The target is a bacterial transcriptional regulator of the ArsR family, and the binder is a nanobody, numbered sequentially rather than by an antibody scheme.

Target: MPYTKLRAQTDRVARILKAVANARRLSILCELANGEQSVTELQEAIGISQSALSQHLARLRRDKLVVTRRDAQNIYYSIEANYLPDLLDSLDQLIAEGSGSGEMRNTA

Starting nanobody: QVQLVESGGGLVQPRGSLRLSCAASGFTVKKAIVSWYRQAPGKEREMVSTIFSEDGDTNYSDSVKGRFTISRDNAKNTVYLHMNSLKPEDTAVYYCNADYKGKDPWGQGTQVTVSS

The site is mostly helical and includes the target's basic R25, R59 and R62, polar S49, S51, Q55 and H56, and small A52. All structures and outcomes here are computed predictions, not laboratory measurements. Each trial alters the incumbent, the best design so far. Substituted residues are the binder's, and their partners are the target's.

## Trial 1

What follows from S35→T/F52→Y/D99→E/D104→T? S35 grazes Q55, F52 rests against Q55, H56 and R59, D99 hydrogen-bonds to S49 and the A52 backbone, and D104 brushes S51.

Result: The variant underperforms in silico and has no reliable placement. No single substitution can be blamed.

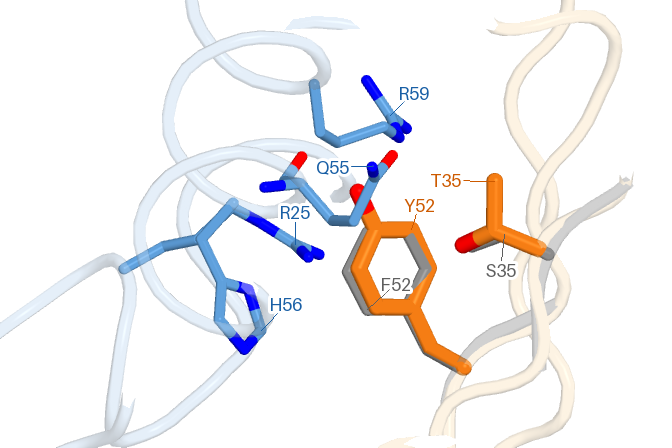
F52→Y and S35→T laid onto the earlier pose near R25, Q55, H56 and R59, with old side chains gray, new ones orange and target residues blue. Each close-up shows one of several predicted models, with close polar atoms joined by dashes; a bond that most other predictions lack is treated as absent in the text.

## Trial 2

How does D99→Y fare, exchanging CDR3's hydrogen-bonding partner of S49 and A52 for an aromatic ring?

Result: It is predicted to strengthen binding and becomes the incumbent. Y99 lies against I48, S49 and A52, and the pose shifts. The binder's E54 gains salt bridges to R25 and R59, and its D55 to R59, while its I33 leaves A52, D57 leaves R25 and N59 leaves R59. Ring packing and better charge pairing probably both contribute.

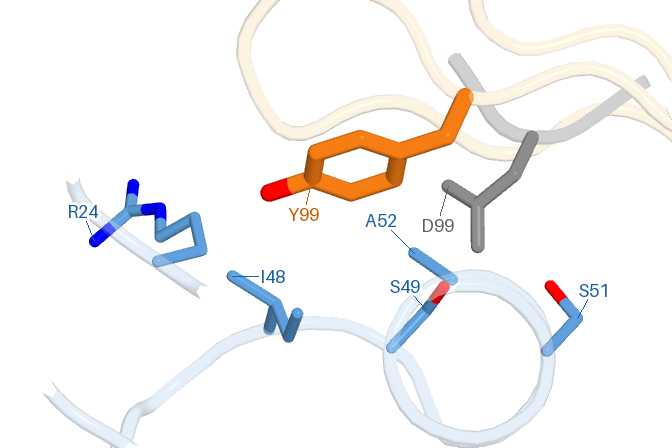
D99→Y beside I48, S49 and A52.

## Trial 3

What about F52→T/E54→Y/D57→G/D104→N? F52 touches Q55 and R59, E54 pairs with R25 and R59, D57 with R59 and R62, and D104 hydrogen-bonds to S49.

Result: The variant scores far below the incumbent, with no dependable pose. Removing two arginine partners is one plausible cause among several.

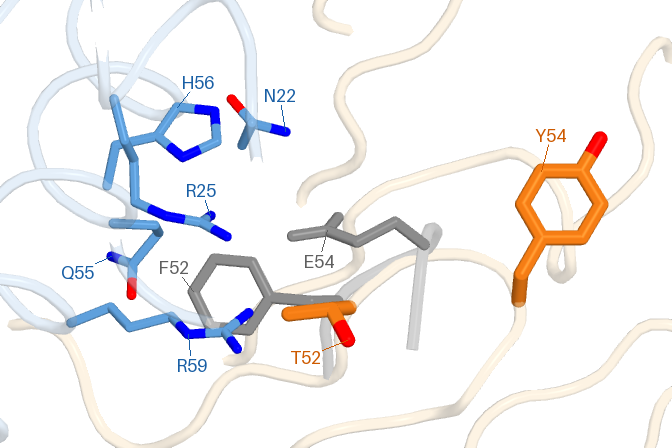
F52→T and E54→Y on the earlier pose, near R25, Q55 and R59.

## Trial 4

Consider S35→L/E54→R/D55→Q/Y99→S. S35 contacts Q55, E54 and D55 share R59, E54 also reaches R25, and Y99 covers I48, S49 and A52. What happens?

Result: Predicted binding weakens sharply, and the placement is uncertain. An arginine facing arginines may be repelled, though the other substitutions could matter as much.

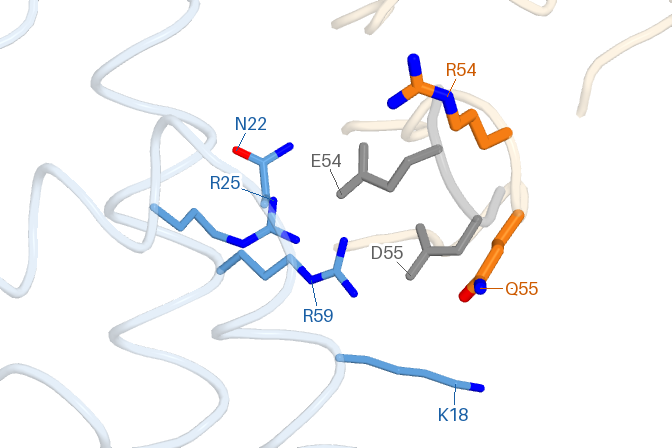
E54→R and D55→Q on the earlier pose, near R25 and R59.

## Trial 5

In CDR3, N97 hydrogen-bonds to S51. What does the longer, positive side chain of N97→R do?

Result: It underperforms in silico. R97 only skims S51, the pose moves, and the binder's E54 and D55 lose their salt bridges. Arginine may fit poorly here, displacing CDR2 as well.

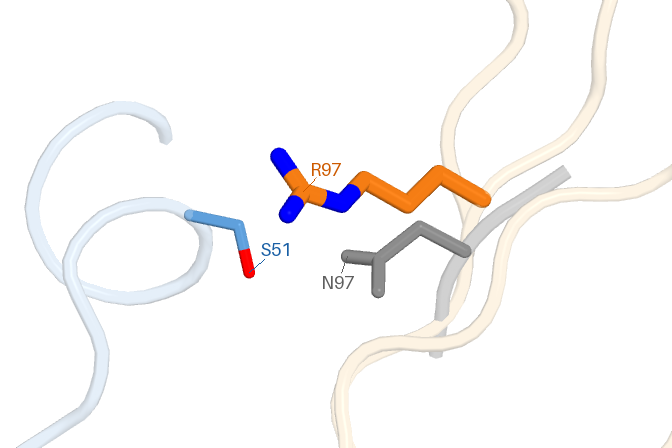
N97→R beside S51.

## Trial 6

D55, in CDR2, forms a salt bridge with R59. How does D55→P compare?

Result: It is predicted to be very damaging, and no convincing complex emerges. Proline removes the charge and restricts the backbone, and either could be responsible.

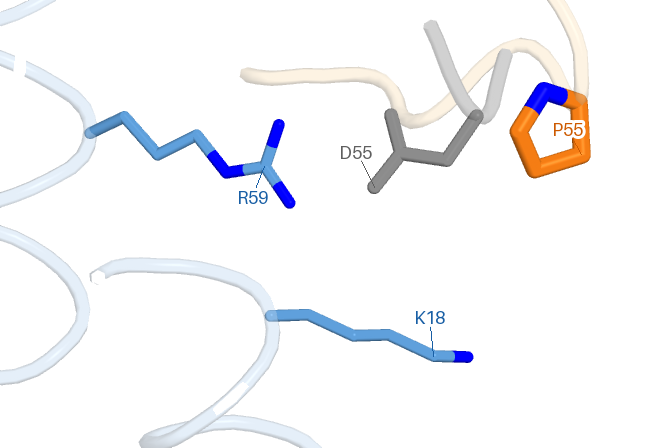
D55→P on the earlier pose, near K18 and R59.

## Trial 7

D104, in CDR3, touches and hydrogen-bonds to S49. What comes of D104→N, similar in shape but neutral?

Result: The variant falls far below the incumbent, its pose unreliable. A carboxylate may accept serine's hydrogen bond better than an amide does.

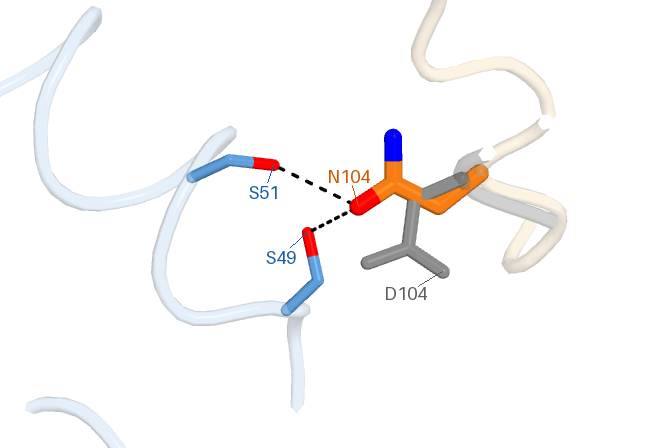
D104→N near S49 and S51.

## Trial 8

T50, in CDR2, sits against Q55 and hydrogen-bonds to it. What is the effect of T50→I, also branched but nonpolar?

Result: It is predicted to weaken binding greatly, leaving the placement unresolved. Q55 probably needs the hydroxyl, or lacks room for a larger neighbor.

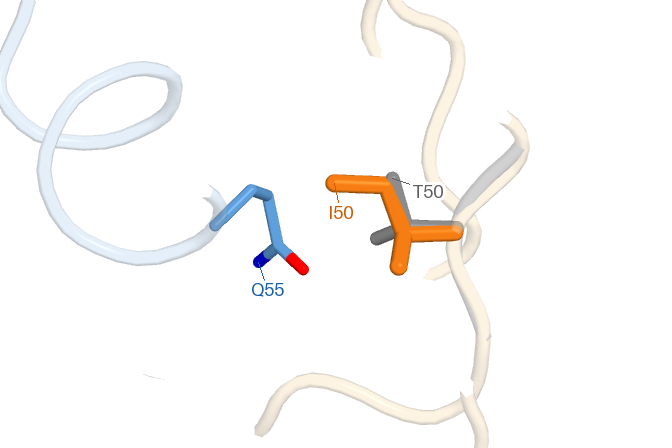
T50→I on the earlier pose, beside Q55.

## Trial 9

Y99 lies across I48, S49 and A52. How does the aliphatic side chain of Y99→L serve there?

Result: It underperforms badly in silico, without a trustworthy pose. Leucine may cover this patch less well than a flat ring.

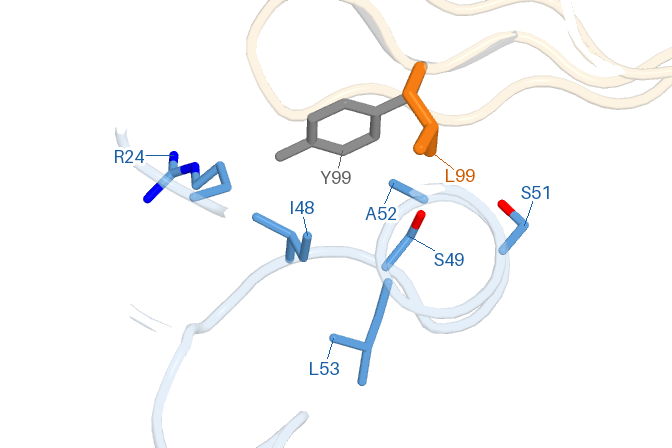
Y99→L on the earlier pose, near I48, S49 and A52.

## Trial 10

N59, in CDR2, hydrogen-bonds to the A58 backbone. What does N59→E bring, adding an acid near the target's arginines?

Result: The prediction is severe damage, with no settled placement. Glutamate cannot donate a hydrogen bond as asparagine can, which may outweigh any attraction.

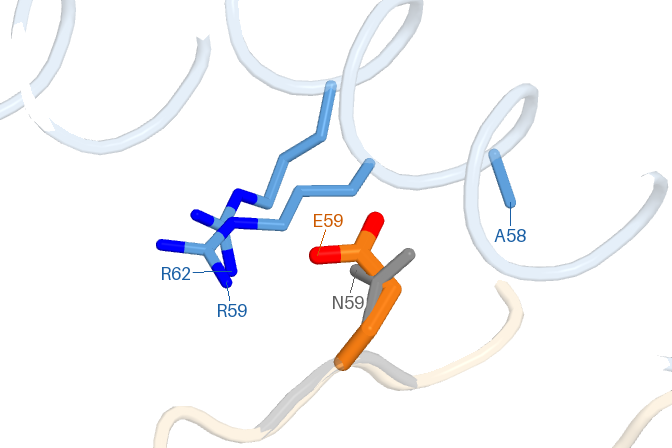
N59→E on the earlier pose, near A58, R59 and R62.

## Trial 11

Y99→F keeps the ring that meets I48, S49 and A52 but removes its hydroxyl. How does it rank?

Result: It scores below the incumbent, by less than leucine does, and its pose is uncertain. Both ring and hydroxyl seem useful, although the contacts do not explain the hydroxyl's role.

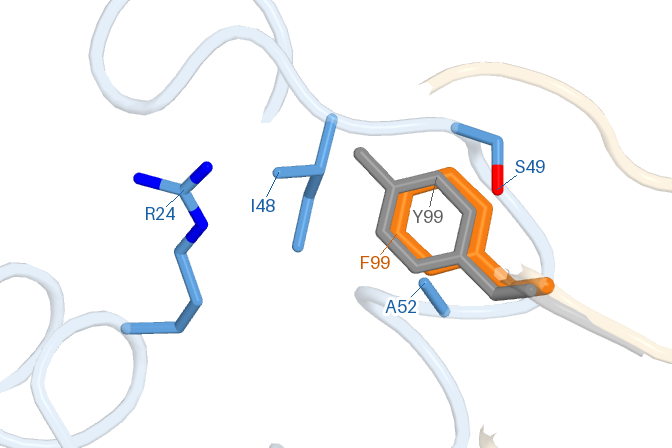
Y99→F near I48, S49 and A52.

## Trial 12

What results from D55→N/T58→S/N59→G/D104→G? D55 pairs with R59, the T58 backbone hydrogen-bonds to R62, N59 bonds to the A58 backbone, and D104 to S49.

Result: The set underperforms heavily in silico and yields no credible complex. Several polar contacts are disturbed together, so their costs cannot be separated.

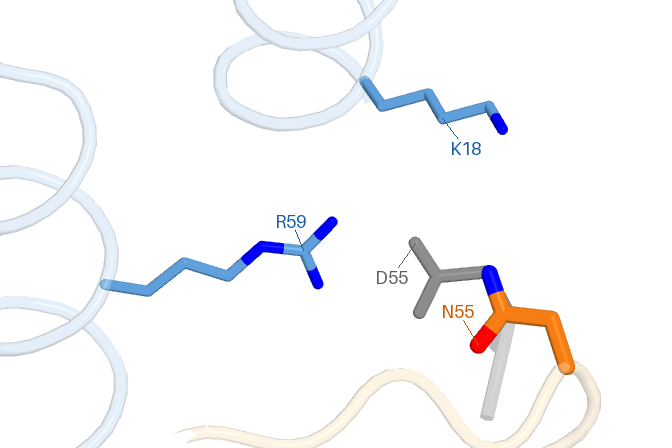
D55→N on the earlier pose, near K18 and R59.

## Trial 13

F52, in CDR2, leans against Q55 and R59. How does the smaller hydrophobe of F52→L do?

Result: Binding is predicted to weaken markedly, with no reliable pose. An aromatic face probably suits the flat ends of glutamine and arginine better.

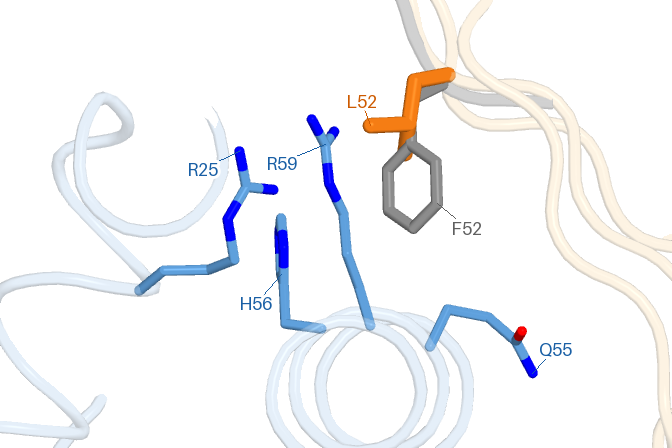
F52→L on the earlier pose, near Q55, H56 and R59.

## Trial 14

I33, in CDR1, contacts H56. What happens with the longer, unbranched side chain of I33→M?

Result: It outperforms the incumbent in silico and replaces it. M33 reaches A52 and Q55 as well as H56, and the binder's E54 gains a hydrogen bond to N22. Flexible methionine likely follows the helix surface more closely.

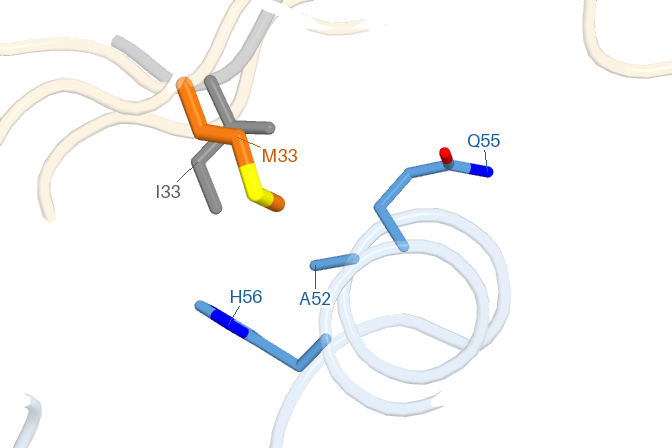
I33→M beside A52, Q55 and H56.

## Trial 15

How does K30→S/V34→T/E54→D/Y99→L fare? K30 and V34 lack steady contacts, E54 engages N22, R25 and R59, and Y99 touches I48 and A52.

Result: It scores below the incumbent. S30 and T34 make no lasting contact, and D54 keeps the hydrogen bond and salt bridges but packs less against N22. L99 loses I48, and the binder's F52 loses H56. Leucine is a suspect, given trial 9, but is not isolated here.

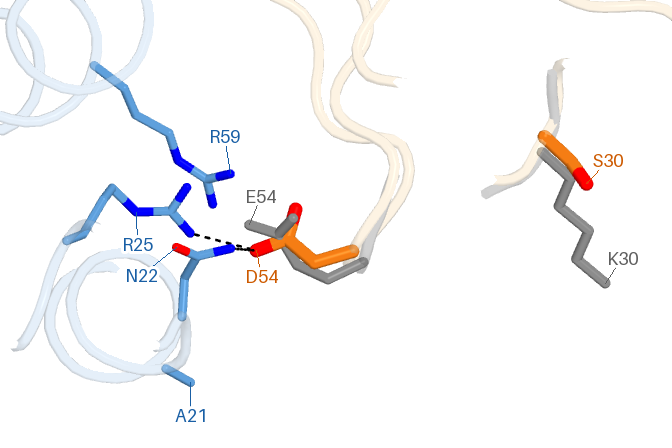
E54→D and K30→S, with N22, R25 and R59.

## Trial 16

F52 now meets Q55, H56 and R59. What does F52→Y do alone, adding just a hydroxyl?

Result: It is predicted to be highly damaging, and the pose becomes unreliable. Together with the leucine result, this suggests a snug space suited to an unmodified ring.

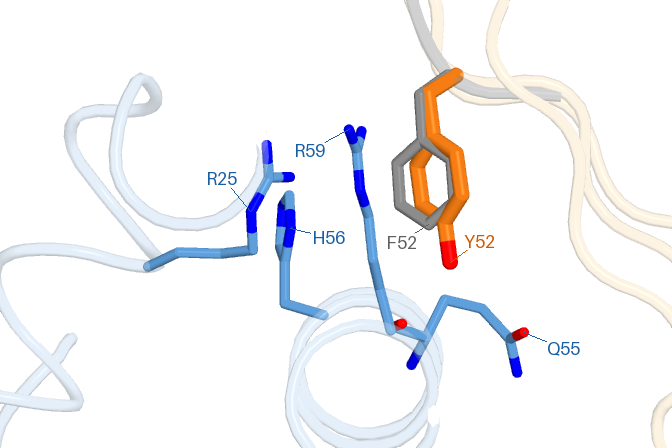
F52→Y on the earlier pose, near Q55, H56 and R59.

## Trial 17

What about K30→S/S35→V/N97→Q/K101→E? K30 and K101 have no stable partners, while S35 grazes Q55 and N97 grazes S51.

Result: The set is predicted to be advantageous and is carried forward. The substituted positions touch the target as little as before. Elsewhere, the binder's N59 gains a hydrogen bond to R62 and its Y99 one to S51, though its D57 nears the like-charged D63. Its Y37 loses a hydrogen bond to Q55, T50 packs less against Q55, and F52 leaves H56. Removing two lysines and adding an acid may suit this basic site, but no substitution can be credited alone.

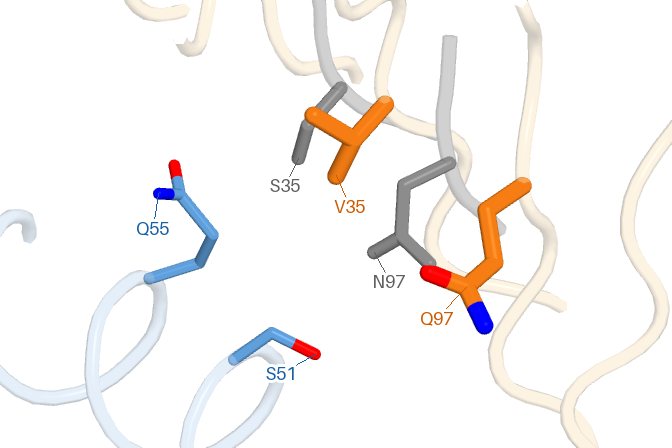
N97→Q and S35→V near S51 and Q55.

## What the predictions favor

The best design comes from trial 17 and carries K30→S/I33→M/S35→V/N97→Q/D99→Y/K101→E. It scores far above the start, with moderate confidence in its modelled interface.

Final nanobody: QVQLVESGGGLVQPRGSLRLSCAASGFTVSKAMVVWYRQAPGKEREMVSTIFSEDGDTNYSDSVKGRFTISRDNAKNTVYLHMNSLKPEDTAVYYCQAYYEGKDPWGQGTQVTVSS

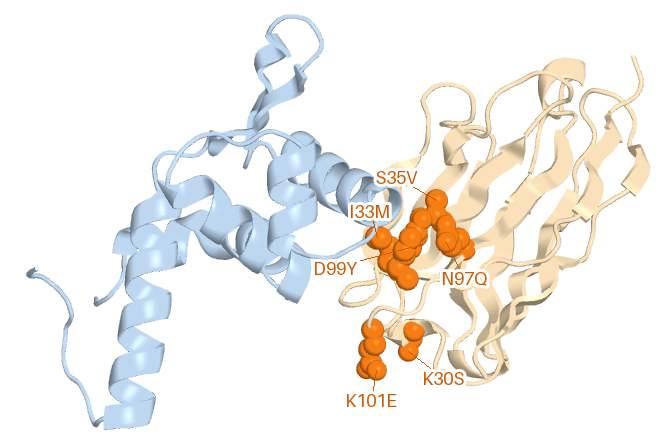
The final complex, target pale blue and binder pale orange, with side chains that differ from the start as orange spheres.

The predictions favor binder acids at 54, 55 and 57, facing the target's R25, R59 and R62. Around the target's A52, Q55 and H56, they favor flexible methionine at 33, phenylalanine at 52 and threonine's hydroxyl at 50, with framework M47 also touching Q55. The binder's Y99 covers the target's S51 and A52, its D104 bonds to S49, and its N59 and T58 backbone bond to R62.

They disfavor arginine at binder position 97, proline at 55 and glutamate at 59, so even a basic site does not welcome acids everywhere. Seemingly conservative swaps also call for caution: F52→Y, F52→L, T50→I, Y99→F and D104→N are each predicted to weaken binding.